# Mutations in a minibinder against an InsJ-like helix-turn-helix protein

The binder covers a mostly helical surface of its target, the insertion element IS150 protein InsJ-like helix-turn-helix domain-containing protein from Flavobacteriales. Isoleucines and aromatic residues form a hydrophobic patch there, bordered by charged side chains and an N-terminal loop. The 76-residue binder meets this surface mainly with its first and third helices.

Target sequence: MEHKRPDYKRIYNDIIAEKYPHKSADCQGILEKKELSVLDIIKLNTLIFDNKDKETKVFNNRHRSYNKSGILEILDYQKKNKLNNTEVASHFNLSRSTITKWKKLFLQTRV

Starting binder: SSEEELEEALQELYEEARELFKKFKSKGVSPKSIKKAKKRYKKAKKKAKKLAKANPNASVALNVLMRAILRAYPFN

Structure prediction before any mutation:
């Protein structure tokens, strides 16, 4: 039996080409990767859709300023200093839900 | 698994959305052909949303992908 998994690169390339061609340059660096991480997919959505919802835009802007290595540094800081999610979020001026979401993302990626 | 079912449903939703999009862009496509493609899209959309609700622990990537497809191809 054949299992059809989503082809994220193809889908996002098609969406950009057909509906958001002006976003192609912004997304090129991410789409050139061999495989897309969960963080890459989130960033693609931010870049393509340029969310106009204030809550979504604030959330996306916070994540736009953090690449994968920056996120890992924050989580490492949390572990080294024995901080709970609320404490590390407060330290970096983030929400607790952002920290929870980052940890969920890395738990769902292949170790 | 239910996550695998959601993965298949999202790939199908994407394919149906794109087929419908192409028909709207093409000239000379019959109303019957558009109606059939729209029915297939609506069925795929309903299935994907139902599976996403039934699997609240589905990966973030799958939920983000579903939203991207629905925003890119906003058919009723």
């Amino acid at each position: 039996m054949e299992h059809k998994r989503p082809d994220y690169k193809r889908i996002y390339n098609d969406i950009i080409a057909e509906k958001y061609p002006h976003k192609s340059a912004d997304c090129q660096g991410i789409l050139e990767k061999k495989e897309l991480s969960v963080l890459d997919i989130i960033k693609l959505n931010t870049l393509i859709f340029d969310n106009k919802d204030k809550e979504t835009k604030v959330f996306n802007n916070r994540h736009r300023s953090y690449n994968k290595s920056g996120i890992l540094e924050i989580l490492d800081y949390q572990k080294k200093n024995k901080l709970n999610n609320t404490e590390v979020a407060s330290h970096f001026n983030l929400s607790r839900s952002t920290i929870t979401k980052w940890k969920k993302l890395f738990l769902q990626t292949r170790v | 698994s239910s996550e695998e079912e959601l993965e298949e449903a999202l790939q199908e939703l994407y394919e149906e959305a794109r087929e419908l999009f192409k028909k709207f862009k093409s000239k000379g496509v019959s109303p019957k052909s558009i109606k059939k493609a729209k029915k297939r899209y609506k069925k795929a959309k309903k299935k994907a949303k139902k599976l996403a609700k039934a699997n609240p622990n589905a990966s973030v990537a799958l939920n983000v992908l579903m939203r991207a497809i629905l925003r890119a191809y906003p058919f009723n």

All structures and binding outcomes here are computer predictions rather than measurements. Each step mutates the parent sequence, meaning the best design up to that point.

Step 1. P56L with A68V makes predicted binding much weaker. In the binder's third helix, Ala68 rests against target Tyr12 and Phe49, and valine also reaches Ile15 and Asn45. Binder Leu65, however, loses target Tyr12, which may reflect crowding. Leu56, in a binder loop, only grazes target Ser65. Neither mutation is kept.

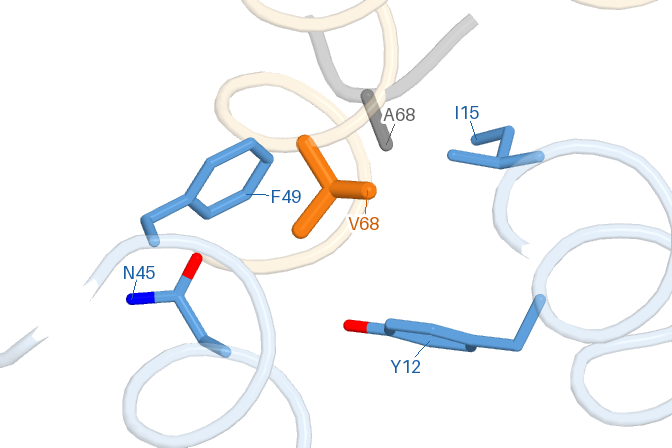
A68V beside target Tyr12, Ile15, Asn45 and Phe49, with the old side chain gray, the new one orange and target residues blue. These views use one predicted model apiece and draw its polar contacts as dashes; the discussion ignores those that don't recur across predictions.

Step 2. With L65I, the design is expected to be a weaker binder. Leu65, in the third helix, lies against target Pro6, Tyr8, Ile11 and Tyr12. Isoleucine keeps both tyrosines but trades Pro6 and Ile11 for Ile41. The two side chains are equal in size, so shape probably matters here. Leucine stays.

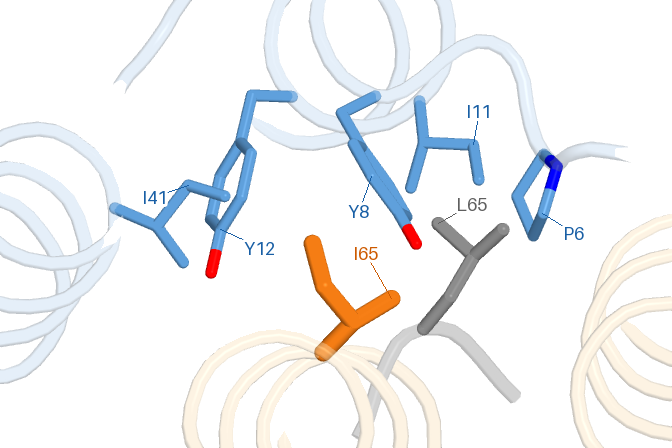
L65I among target Pro6, Tyr8, Ile11, Tyr12 and Ile41.

Step 3. E7V plus I69Y is much less likely to bind, by the model. Glu7, in the first helix, forms a hydrogen bond with target His3 and a salt bridge with Arg5. Valine lies along the same loop but can make neither. Binder Tyr69 meets target Ile11 more fully than isoleucine does, and the binder shifts. Either mutation could be responsible, and both are dropped.

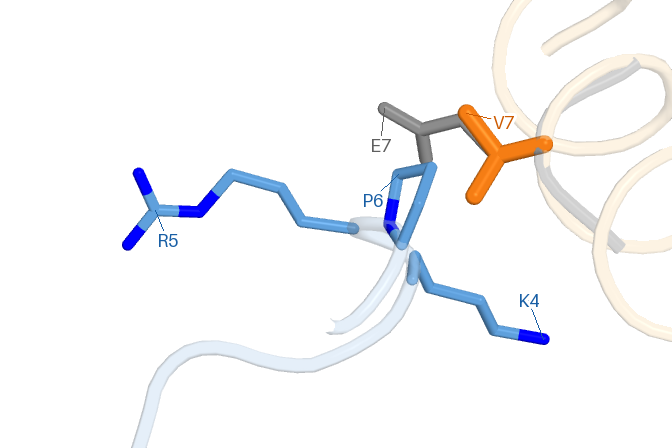
E7V near target Lys4, Arg5 and Pro6, with the old binder overlaid on the new pose.

Step 4. Combining E7K and A68W leaves predicted binding far weaker. Binder Lys7 puts a positive charge beside target Arg5, replacing a salt bridge. Binder Trp68 spreads across the hydrophobic patch and hydrogen-bonds to target Asn45, but the binder moves and its Leu65 loses target Pro6. Repulsion, bulk or both may outweigh the added packing. The parent sequence stands.

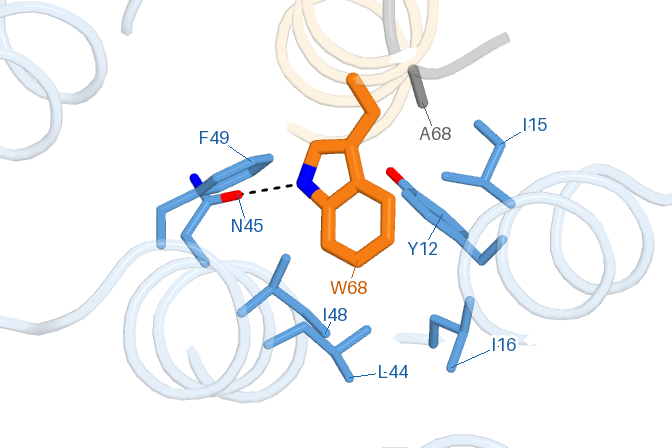
A68W among target Tyr12, Ile15, Ile16, Leu44, Asn45, Ile48 and Phe49.

Step 5. A61Y and Y73K give what is expected to be a much weaker binder. Tyr73, just past the third helix, touches target Ile15 and Lys19 and hydrogen-bonds to Glu18, whereas lysine merely brushes Lys19. Binder Tyr61 extends from target Tyr8 to Val38 and Ile41 as the binder repositions. Losing the ring at position 73 is a plausible cost, though it is not isolated. Both are discarded.

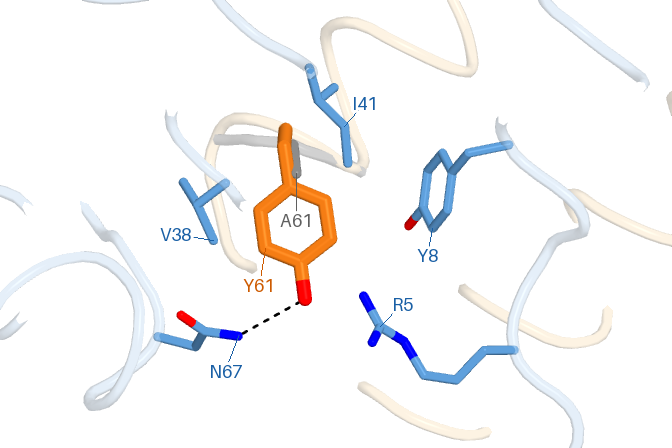
A61Y near target Tyr8, Val38 and Ile41, with the old binder overlaid on the new pose.

Step 6. With A61D and A68L, predicted binding is weaker. Binder Asp61 gains hydrogen bonds to target Tyr8, and binder Leu68 adds contact with target Ile15. As with valine at position 68, binder Leu65 loses target Tyr12, suggesting that a larger residue can disturb its neighbor one helical turn away. The parent sequence is unchanged.

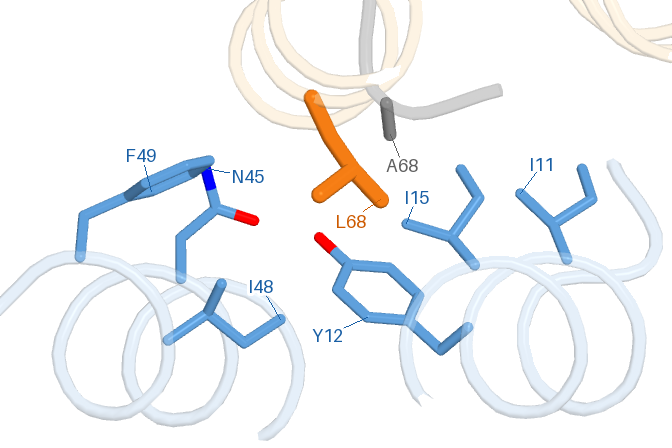
A68L beside target Tyr12, Ile15 and Phe49.

Step 7. E7S with E8L is more likely to bind, by the model. Binder Ser7 gives up the bonds to target His3 and Arg5, hydrogen-bonding instead to the backbone of Lys4 while staying against Pro6. Binder Glu8 touches target His3 and Lys4, but leucine has no lasting contact. A short polar residue may suit this loop, although the two effects cannot be separated. Both mutations enter the parent sequence.

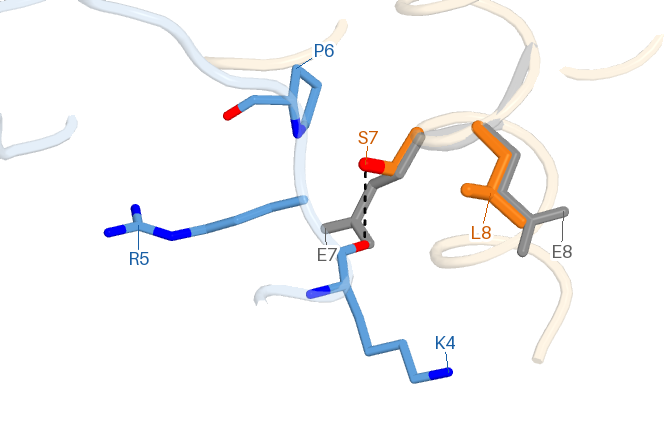
E7S and E8L near target Lys4, Arg5 and Pro6, with the old binder overlaid on the new pose.

Step 8. After Y14R and A68M, predicted binding is weaker. Tyr14, in the first helix, covers target Ile11 and hydrogen-bonds to Asp14; arginine turns to Ile15 and Glu18. Binder Met68 reaches further, to target Ile15 and Ile48. The binder shifts and its Arg18 also loses target Asp14, so the new contacts may not repay those lost. Neither mutation is retained.

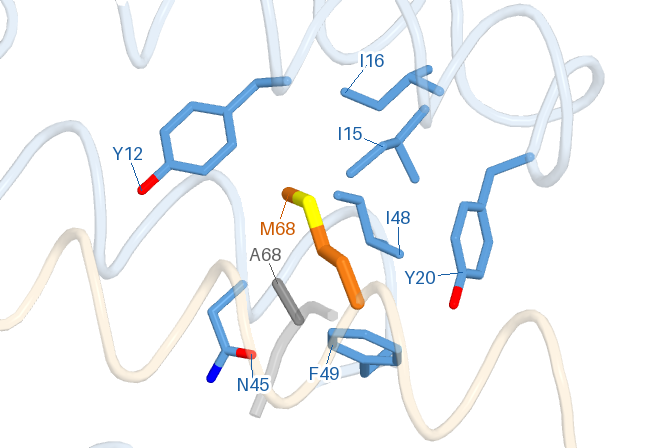
A68M among target Tyr12, Ile15, Tyr20, Ile48 and Phe49.

Step 9. The A72I, Y73W variant is expected to be a far weaker binder. Ala72 ends the third helix against target Ile15, with a backbone hydrogen bond to Lys19. Isoleucine touches both but loses that bond, and binder Trp73 holds none of the tyrosine's contacts. This end of the helix may have little room for added bulk. The pair is rejected.

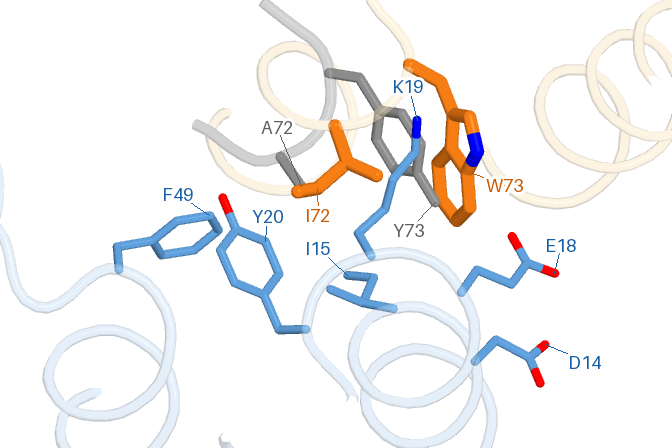
A72I and Y73W near target Ile15, Glu18 and Lys19.

Step 10. A58R together with L65M makes predicted binding much weaker. Binder Met65 keeps target Pro6, Tyr8 and Ile11 but loses Tyr12, perhaps fitting the patch less closely than leucine. Position 58, in a binder loop, has no stable target contact as either residue, so contacts cannot explain any part it plays. The parent sequence stands.

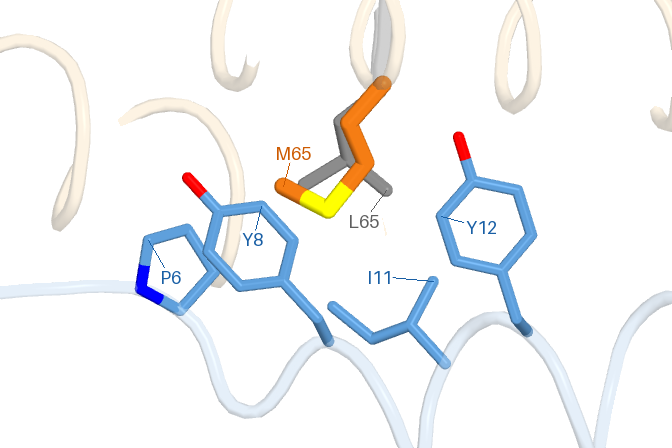
L65M, in the double mutant, beside target Pro6, Tyr8, Ile11 and Tyr12.

Step 11. L65M alone is less likely to bind, by the model. Here methionine retains target Tyr12 and loses Pro6, so the flexible, unbranched chain again covers only part of leucine's site. The loss is smaller than in step 10, implying that A58R carries its own cost there. Leucine is kept.

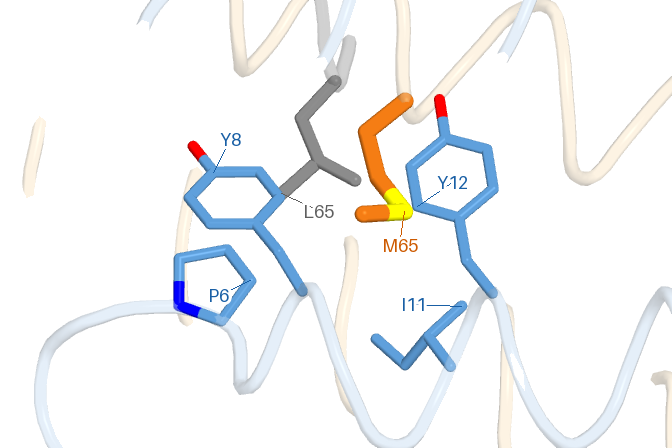
L65M alone beside target Pro6, Tyr8, Ile11 and Tyr12.

Step 12. With S7M and A72L, predicted binding is far weaker. The binder cannot be placed reliably, so its new contacts are unknown. Methionine lacks the hydroxyl that lets binder Ser7 bond to the backbone of target Lys4, and leucine adds bulk where binder Ala72 meets target Ile15. Either could be disruptive, and neither is kept.

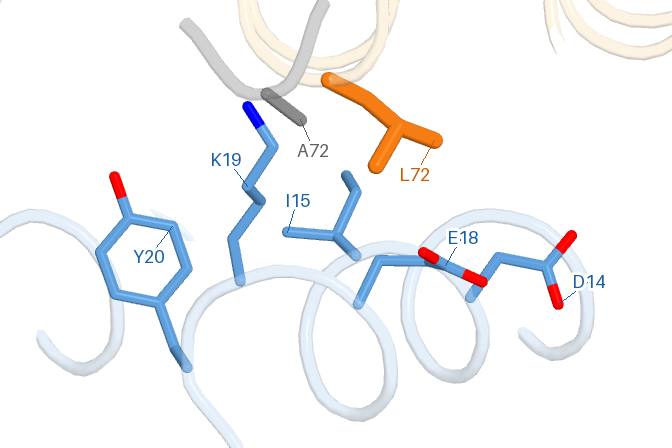
A72L with target Asp14, Ile15, Glu18, Lys19 and Tyr20.

Step 13. N63D plus L65H is much less likely to bind, by the model. Again no dependable arrangement emerges. In the parent sequence, Asn63 has no persistent target contact, while Leu65 sits among hydrophobic target side chains. Burying a polar histidine there is the likelier problem, though the aspartate may contribute. Both are dropped.

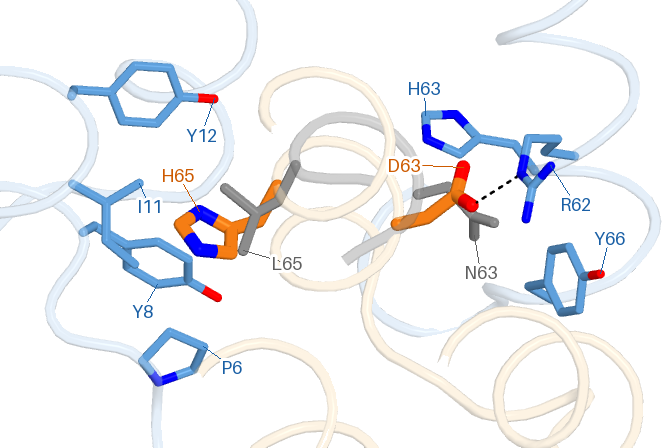
L65H and N63D with target Pro6, Tyr8, Ile11, Tyr12, Arg62, His63 and Tyr66.

Step 14. A68S and A72K yield a design expected to be a much weaker binder. Its placement on the target is uncertain. The two binder alanines face target Tyr12, Phe49 and Ile15, a surface that probably compensates poorly for burying polar groups. Binder Lys72 could also be repelled by target Lys19. The alanines remain.

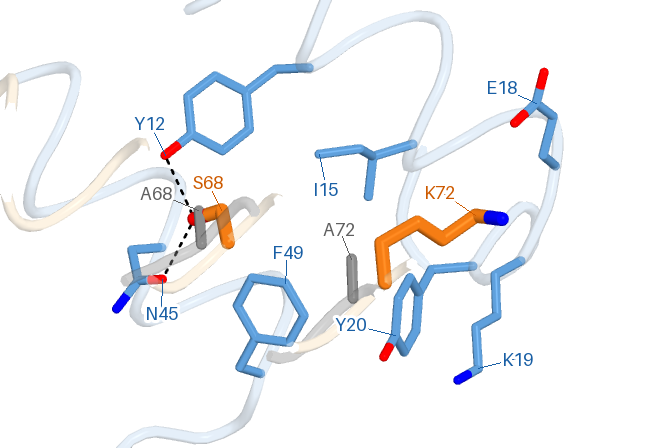
A68S and A72K with target Tyr12, Ile15, Lys19 and Phe49.

Step 15. R18H makes predicted binding stronger. Arg18, in the first helix, forms salt bridges with target Asp14 and Glu18, whereas histidine rests against Glu18 alone and hydrogen-bonds to it. A compact, largely neutral polar ring may suit this edge, where the starting design places arginine near the like charge of target Arg10. His18 joins the parent sequence.

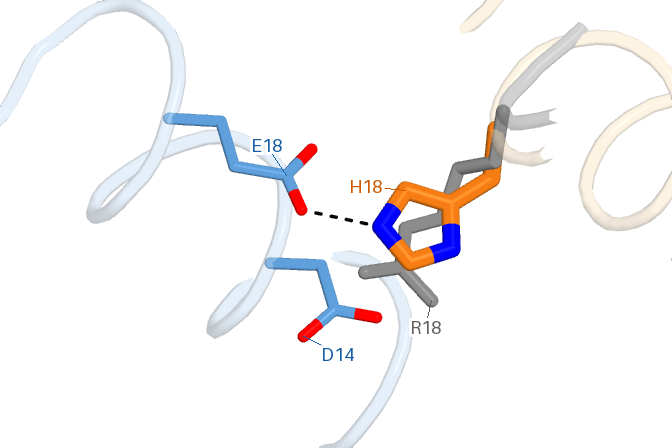
R18H beside target Asp14 and Glu18.

Step 16. L8V with H18F is less likely to bind, by the model. Binder Phe18 touches target Asp14 and Glu18 but cannot hydrogen-bond to either, and the binder shifts. Binder position 8 only skims the target's N-terminal loop before and after. A nonpolar ring against acidic residues is the more evident liability. Neither mutation is carried forward.

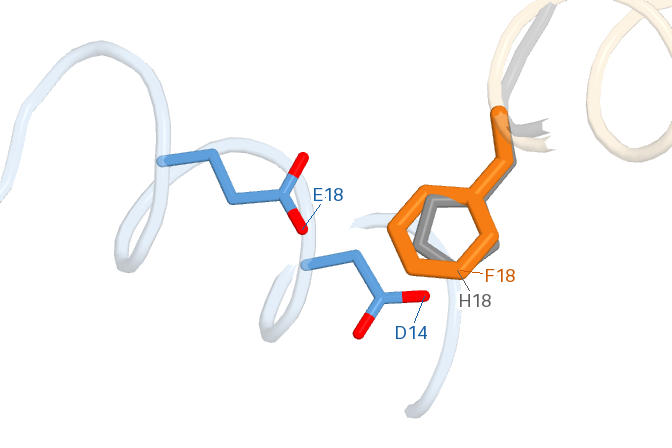
H18F beside target Asp14 and Glu18, with the old binder overlaid on the new pose.

Step 17. A61D and L62I leave predicted binding about the same. Binder Asp61 keeps alanine's contacts with target Tyr8, Val38 and Ile41, adding a hydrogen bond to Tyr8 and a salt bridge with Arg5. Binder Ile62 touches target Pro6, as leucine does. The cost of partly burying a charge may offset the new bonds. The parent sequence is retained.

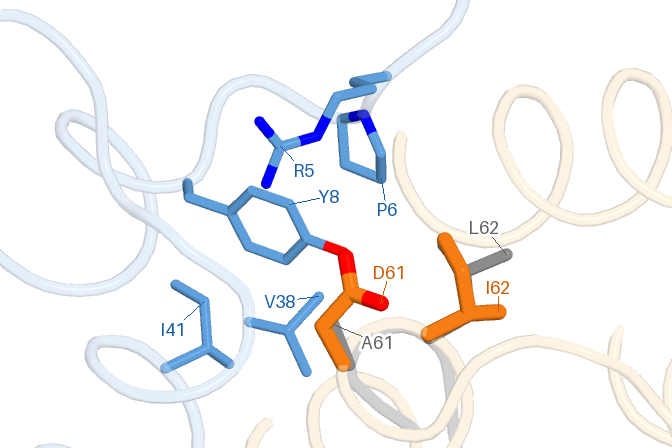
A61D and L62I near target Arg5, Pro6, Tyr8, Val38 and Ile41, with the old binder overlaid on the new pose.

Step 18. With V60P and N63V, the design is expected to be a stronger binder. Binder Pro60 touches target Ile42 more lightly than valine does, and binder position 63 still has no regular partner on the target, so contacts do not explain the gain. Proline may help by stabilizing the start of the third helix. Both mutations are adopted.

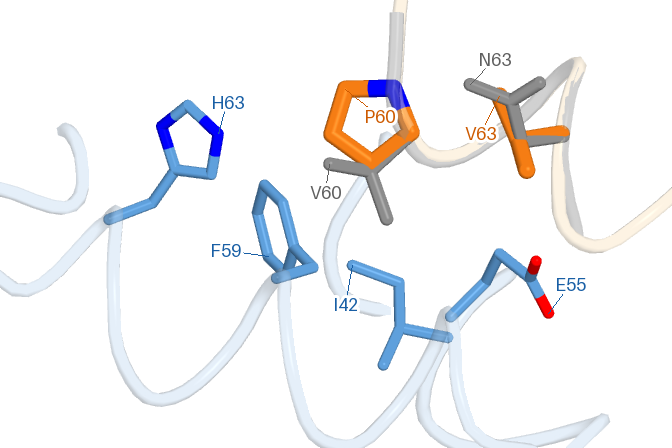
V60P and N63V with target Ile42, Glu55, Phe59 and His63, with the old binder overlaid on the new pose.

Step 19. F21A and L65Q make predicted binding much weaker. Phe21, in the first helix, lies against target Glu18 and Lys19, which alanine fails to reach. Binder Gln65 keeps target Pro6 and Tyr8 but loses Ile11 and Tyr12. Both helices give up packing, which probably accounts for the decline, and both mutations are discarded.

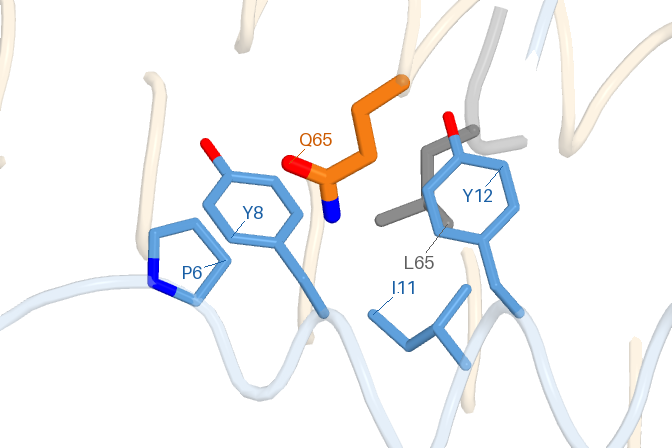
L65Q beside target Pro6, Tyr8, Ile11 and Tyr12.

The best design comes from step 18 and carries E7S, E8L, R18H, V60P and N63V. Its predicted binding is much stronger than that of the starting binder, and its interface is modelled with confidence.

Final binder: SSEEELSLALQELYEEAHELFKKFKSKGVSPKSIKKAKKRYKKAKKKAKKLAKANPNASPALVVLMRAILRAYPFN

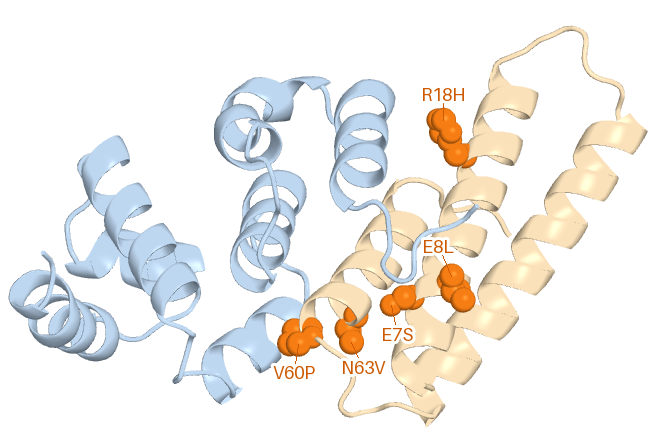
The final complex, with the target pale blue, the binder pale orange and side chains that differ from the start as orange spheres.

Against this target, the predictions favor a third helix with a close-fitting hydrophobic face. Binder Leu65, against target Pro6, Tyr8, Ile11 and Tyr12, has the clearest support, since even isoleucine or methionine alone weakens predicted binding. Alanine appears preferable at binder positions 68 and 72, although their replacements all come paired with other mutations. Binder Ala61, Leu62, Val64 and Arg71 complete this face, with aspartate at 61 and isoleucine at 62 tolerated together.

Along the charged border, the predictions favor rings that pack and, mostly, also hydrogen-bond: binder Tyr14 with target Asp14, binder His18 and Tyr73 with target Glu18, and binder Phe21 resting on target Glu18 and Lys19. Binder Gln11 bonds to the backbone of target Asp7, and binder Glu15 pairs with target Arg10. In the binder, Ser7 with Leu8 and Pro60 with Val63 are favored as pairs. The predictions argue against polar residues at binder positions 65, 68 and 72, extra bulk at 68 and 72, and replacing Tyr73. Added contacts and salt bridges do not by themselves make predicted binding stronger.